# A minibinder for a MazG-like domain

How does a small helical protein grip a surface that is partly oily and partly charged? This site, on an NTP pyrophosphohydrolase MazG-like domain-containing protein from the Stenosarchaea group, mixes acidic side chains with leucines, tyrosines and low-lying alanines. A binder must cover the nonpolar patches while accommodating the charges beside them.

Target sequence: MDEQRTVAAFVDDHDLDAPPEYRLLDVVSELGEVAKDAAESTGYGAHPDRIAVSDDELGDALFALFALADSLDVDAGEALDESLAKYEERIEASGAPDSGED

Starting 85-residue binder: SVREEVAELRRRILESDDPTMKTLFMFMILRDFAKEFKRKAKSREEAREALPDLLELARAFIEYMETGDSRKMREVIDRILRRLQ

Folding the sequences together gives this model.
Amino acid sequence: MDEQRTVAAFVDDHDLDAPPEYRLLDVVSELGEVAKDAAESTGYGAHPDRIAVSDDELGDALFALFALADSLDVDAGEALDESLAKYEERIEASGAPDSGED
Amino acid sequence: SVREEVAELRRRILESDDPTMKTLFMFMILRDFAKEFKRKAKSREEAREALPDLLELARAFIEYMETGDSRKMREVIDRILRRLQ
Repeated sequence: MDEQRTVAAFVDDHDLDAPPEYRLLDVVSELGEVAKDAAESTGYGAHPDRIAVSDDELGDALFALFALADSLDVDAGEALDESLAKYEERIEASGAPDSGED
Repeated sequence: SVREEVAELRRRILESDDPTMKTLFMFMILRDFAKEFKRKAKSREEAREALPDLLELARAFIEYMETGDSRKMREVIDRILRRLQ
């Protein structure tokens, strides 16, 4: 995936290599930042229709996922394609992407 | 401090009637712990050792959401906070 290769090059260029365990902690952290934006933008539930997540936090979450994929030698584009094919099969069988249909 | 923020988030989880807000606060606690584990880890092995704690906490959150029983969630949070001292 081109975005993953861009992240890998950035990591190499700036000596930001880290083992997968650190990348996993980063993924957890960045998803929590997304959750924080959602909580704050809604006034902690007072205005649920105002839910928003900043572009910065979405970008950080994407960076963390691509860096994790790279550290595991996983092609994220291929992984996504496999998931989409799986969801397509489930939708055709049951109308839902996450059904228990085999 | 992380201890004070986690205590506040736990309070918000217990007081909220909104499952979506509970879930967001739970992710924020996971975030706080992941940041502290990363900051304190001096090796790949220490970073790896943090992952079971985060998993146990995630399971405790799910148990609370399914049953309403917060005892395991509180116990796991307190154990992780003691480990991070």

Every structure and binding effect here is computed, not measured. Each variant is compared with the parent, the best design so far. Residues belong to the binder unless assigned to the target.

## V2L + F27L + L55A

F27, on helix 2, rests against target A35; V2 and L55 lie outside the interface. Are these changes bad news for binding?

No, predicted binding rises, and this variant becomes the parent. L27 still meets target A35, and L51 now reaches target E21. Leucine apparently suffices against alanine, though no single change can be credited.

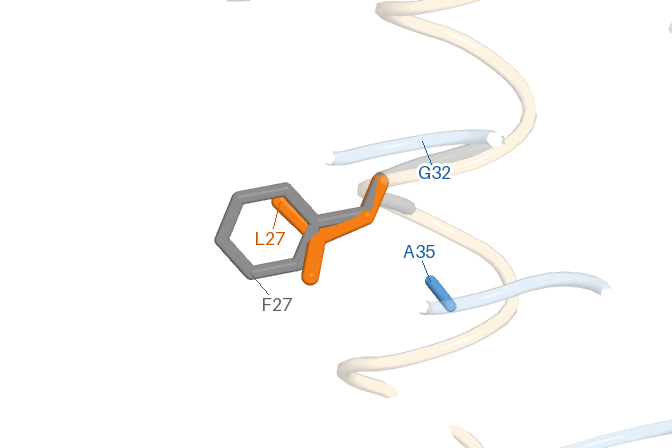
F27L beside target G32 and A35, with the old side chain gray, the new one orange and target residues blue. Here and below, any dashes link polar atoms that lie close in one sampled model; the description keeps to bonds found in a majority of the models.

## R12L + A34W + K38N

R12, on helix 1, touches target Y44. On helix 2, A34 faces target L25 and V28, while K38 lies along target Y22 and L25 and pairs with D26. What happens to target engagement?

It is predicted to be much weaker. L12 keeps its contact, W34 hydrogen-bonds to target D26, and N38 to target Y22, but the salt bridge is gone. L24 also leaves target A38 and A39, suggesting that the bulky tryptophan displaces the helix.

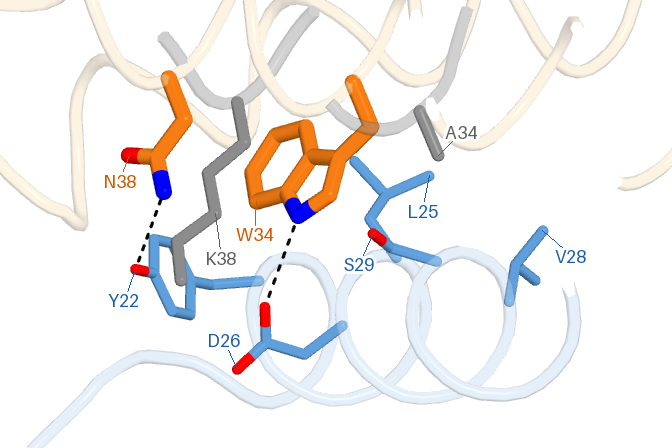
A34W and K38N with target Y22, L25, D26, V28 and S29.

## A34Q + K35T + R44H

A34 sits against target L25 and V28. K35 forms a salt bridge with target E33, as R44, on helix 3, does with target E21. Is this variant tighter or looser?

Far looser, by prediction, with no reliable bound arrangement. Removing positive charges opposite acids could explain it, as could crowding a polar glutamine against nonpolar side chains.

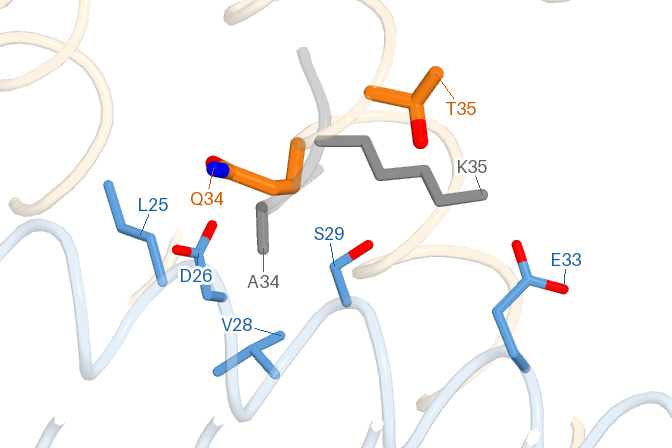
A34Q and K35T with target L25, V28, S29 and E33.

## R31M + S43E

R31 runs across target S29 and G32 and pairs with E33, near the target's positive K36. Loop residue S43 hydrogen-bonds through its backbone to target Y22. Does binding suffer?

No, predicted binding is about level, and the parent stays. M31 covers the same residues without the salt bridge, perhaps offsetting that loss by escaping repulsion from target K36. E43 keeps the backbone bond, which needs no particular side chain.

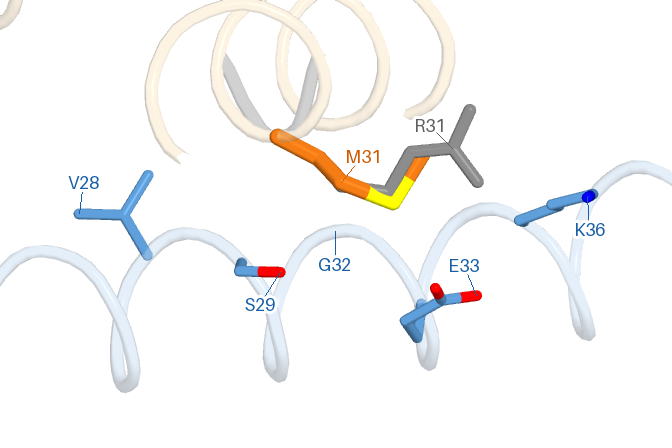
R31M with target S29, G32, E33 and K36.

## L24I + I62N + E75R

L24, on helix 2, covers target A35, A38 and A39; I62 and E75 make no lasting contact. How does engagement respond?

It is predicted to strengthen, making this the new parent. I24 retains target A35 and A39 but leaves A38, and L51 loses target E21. These contacts do not explain the gain, which may come from outside the interface.

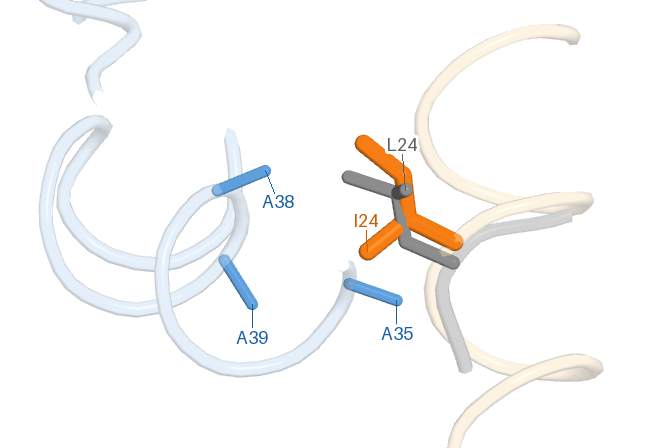
L24I with target A35, A38 and A39.

## P52D + A58I + E66R

All these positions lie on helix 3, clear of the target. Is the variant tighter or looser than its parent?

Neither: predicted affinity roughly matches, so the parent stays. The new side chains remain out of contact. Helix 2 makes small adjustments, including F37 reaching target L25 and K38 leaving target Y22.

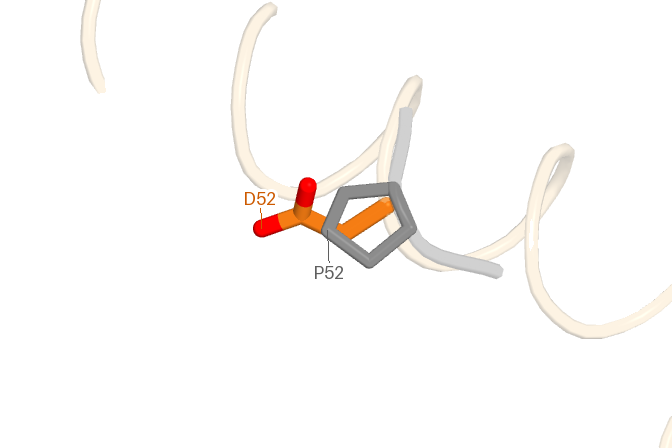
P52D, with no target residue near enough to draw.

## R31L + K42E + L51F

R31 pairs with target E33, loop residue K42 grazes target Y22, and L51, on helix 3, nestles against target L24 and L25. Is this bad news for binding?

Yes, predicted binding falls sharply, and no dependable complex emerges. Methionine was tolerated at 31, so lost charge alone is an unlikely cause. Branched leucine may fit poorly, F51 may crowd the target's leucines, or E42 may disfavor an acidic surface.

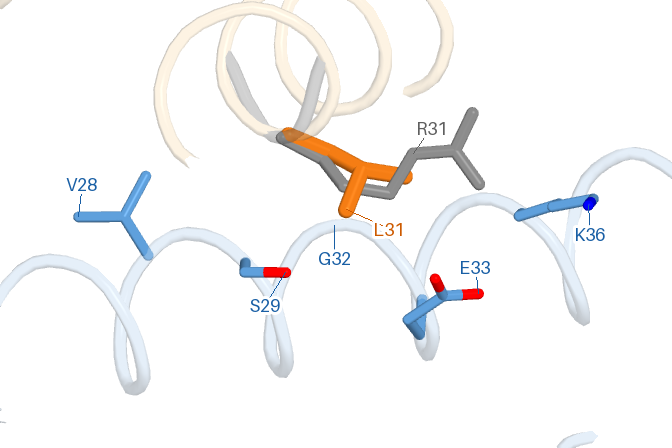
R31L with target S29, G32, E33 and K36.

## K35R + R59D

K35 pairs with target E33, while R59 sits off the interface on helix 3. What follows for engagement?

Probably little change, the prediction says, and the parent stays. R35 preserves the salt bridge and also touches target S29, suggesting that either long, positive side chain serves here.

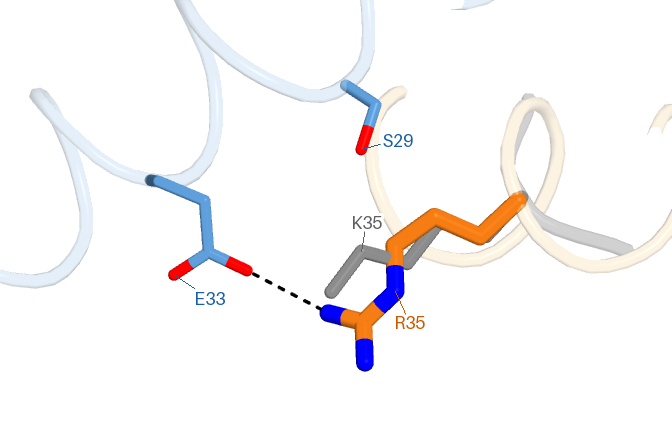
K35R with target S29 and E33.

## I24L + K38E + L51N

I24 covers target A35 and A39, K38 pairs with target D26, and L51 meets target L24 and L25. Tighter or looser?

Looser, in the model. L24 regains target A38, but E38 puts a negative charge beside target D26, and N51 only skims target L24. Repulsion and lost nonpolar cover are both plausible costs.

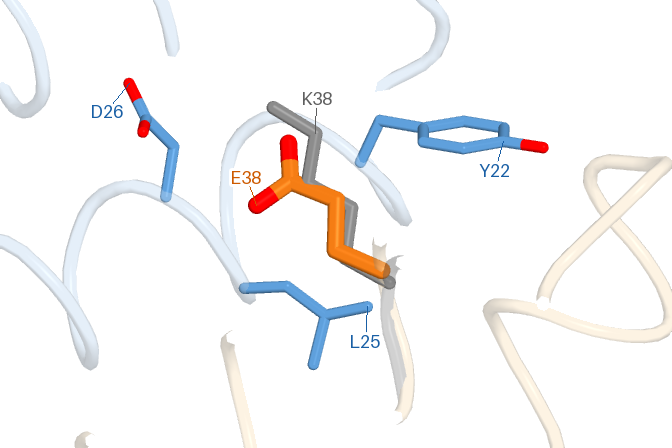
K38E with target Y22, L25 and D26.

## R12G + I24W + R31Y

R12 touches target Y44, I24 sits on the target's alanines, and R31 crosses target G32 to pair with E33. Do these changes hurt binding?

Yes, predicted binding drops steeply, leaving no trustworthy placement. Large rings may not fit where the helices approach closely, and glycine may loosen helix 1.

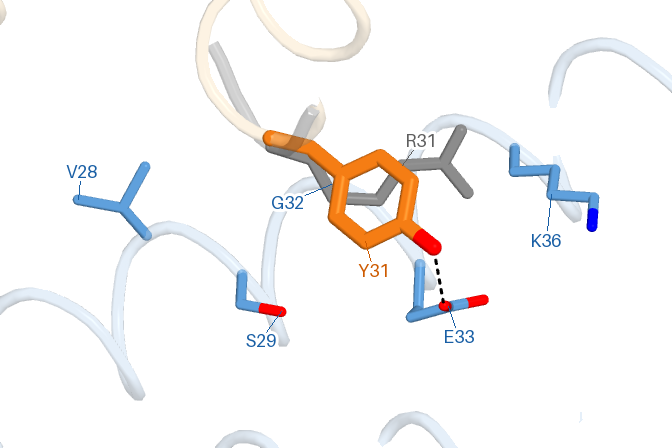
R31Y with target S29, G32, E33 and K36.

## I24L + M26F + S70P

I24 contacts target A35 and A39; M26, on helix 2, and S70, on helix 4, do not engage the target. What is the consequence for engagement?

Essentially none is predicted, so the parent stays. L24 adds target A38, while F26 and P70 stay out of contact. Leucine and isoleucine seem similarly suited to this alanine patch.

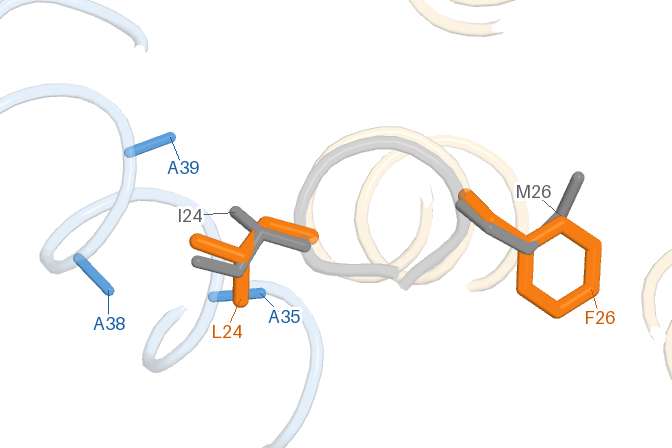
I24L and M26F with target A35, A38 and A39.

## R12E + A41L + A47E

R12 meets target Y44, loop residue A41 touches target Y22, and A47, on helix 3, tucks against target E21 and Y22. Is the variant tighter or looser?

Much looser, by prediction. E12 loses its contact, L41 reaches target E21 and Y22, and E47 only brushes target E21. S43's hydrogen bond and R44's salt bridge disappear, suggesting that extra bulk and negative charge pry this end away.

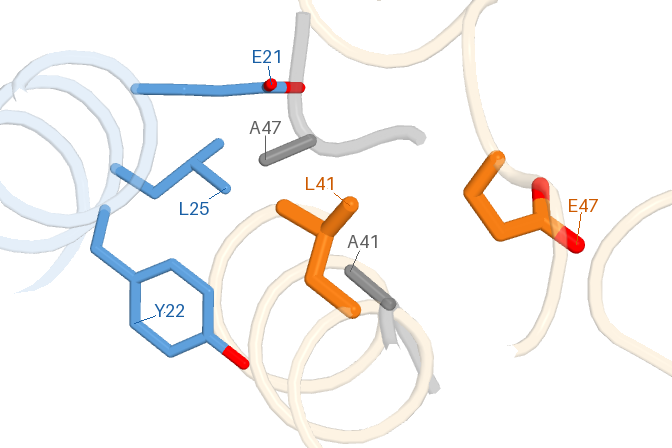
A47E and A41L with target E21, Y22 and L25, the old binder overlaid on the new pose.

## I24T + K38G

I24 covers target A35 and A39; K38 stretches along target Y22 and L25 to D26. Is this pair bad news?

Yes, predicted binding suffers greatly. T24 keeps its contacts, though it is more polar. G38 has no side chain for the salt bridge and scarcely meets the target. That loss, and glycine's tendency to destabilize helices, probably contribute.

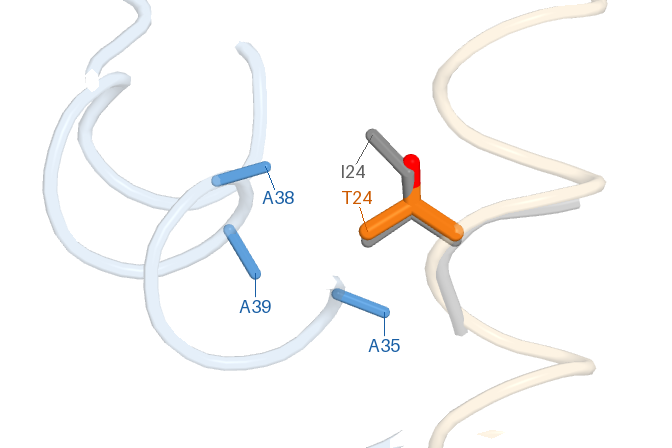
I24T with target A35, A38 and A39.

## M21V + R31K + R48Y

M21, on helix 2, spans target A39, Y44 and G45. R31 pairs with target E33, and R48, on helix 3, with target E21. How does engagement change?

It is predicted to weaken greatly. V21 only grazes target Y44 and G45, while K31 and Y48 stay in contact without salt bridges. Since M31 managed without one, valine's short reach and the lost charge at 48 are likelier suspects.

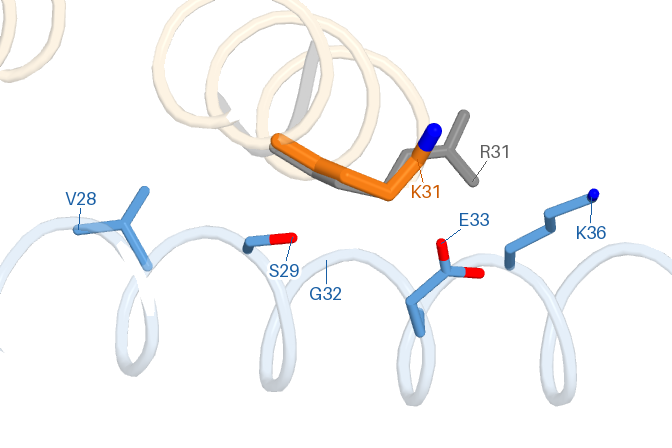
R31K with target S29, G32, E33 and K36.

## P52D + R59D

Both positions are on helix 3, outside the interface. Is this variant tighter or looser?

Tighter, by prediction, and it becomes the parent. Neither aspartate touches the target. R31 gains target K36, A34 target S29, and L51 target E21, while K38 leaves target Y22 and R48 loses close contact with target E21. Each change appeared earlier in a level variant, so the effect seems indirect and dependent on context.

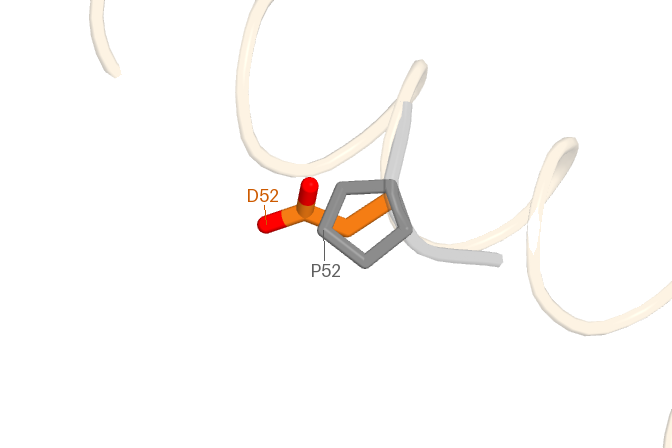
P52D, with no target residue within drawing range.

## R31Y + K38E + L51M

R31 pairs with target E33, K38 pairs with target D26, and L51 touches target E21, L24 and L25. Does binding suffer?

Yes, severely in the prediction, which yields no credible complex. Tyrosine may crowd target G32 while E38 repels target D26, although their effects cannot be separated from that of M51.

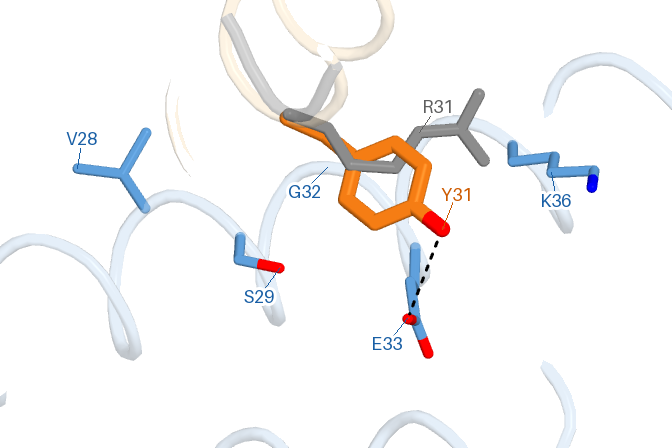
R31Y with target S29, G32, E33 and K36.

## What this target wants

The best design carries V2L + L24I + F27L + P52D + L55A + R59D + I62N + E75R and is predicted to bind far better than the start, with a confidently modelled interface.

Final sequence: SLREEVAELRRRILESDDPTMKTIFMLMILRDFAKEFKRKAKSREEAREALDDLAELADAFNEYMETGDSRKMRRVIDRILRRLQ

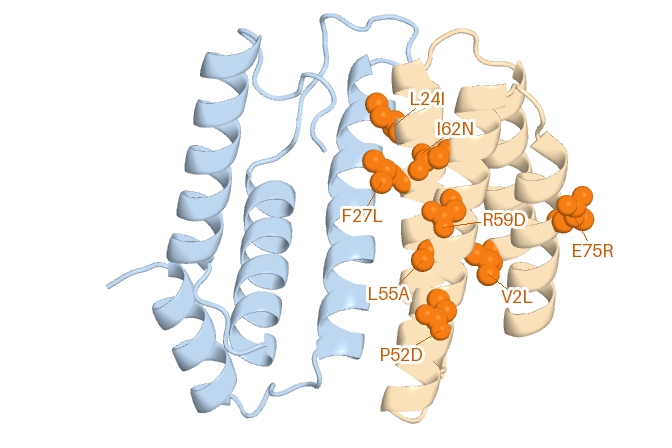
The final complex, target pale blue and binder pale orange, with side chains that differ from the start as orange spheres.

The predictions favor nonpolar cover from helix 2: M21 and F25 at target Y44, and leucine or isoleucine at 24, with L27 and M28, over the target's alanines. F37 and L51 cover target L25. Small alanines at 34, 41 and 47 appear to allow a close approach, with the loop backbone bonding to target Y22.

Opposite the target's acids, they favor K38 for D26, lysine or arginine at 35 for E33, and R44 for E21. Position 31 appears to want a long, flexible side chain such as arginine or methionine, though lysine appeared only in a much weaker variant. Every variant replacing R12 or K38 fares worse, always alongside other changes.

The predictions argue against acids facing target E21 or D26, bulky rings at 24, 31 or 34, and shortened side chains at 21, 38 or 51. Most retained changes lie outside the interface, so they also favor preserving these contacts while tuning the helices behind them.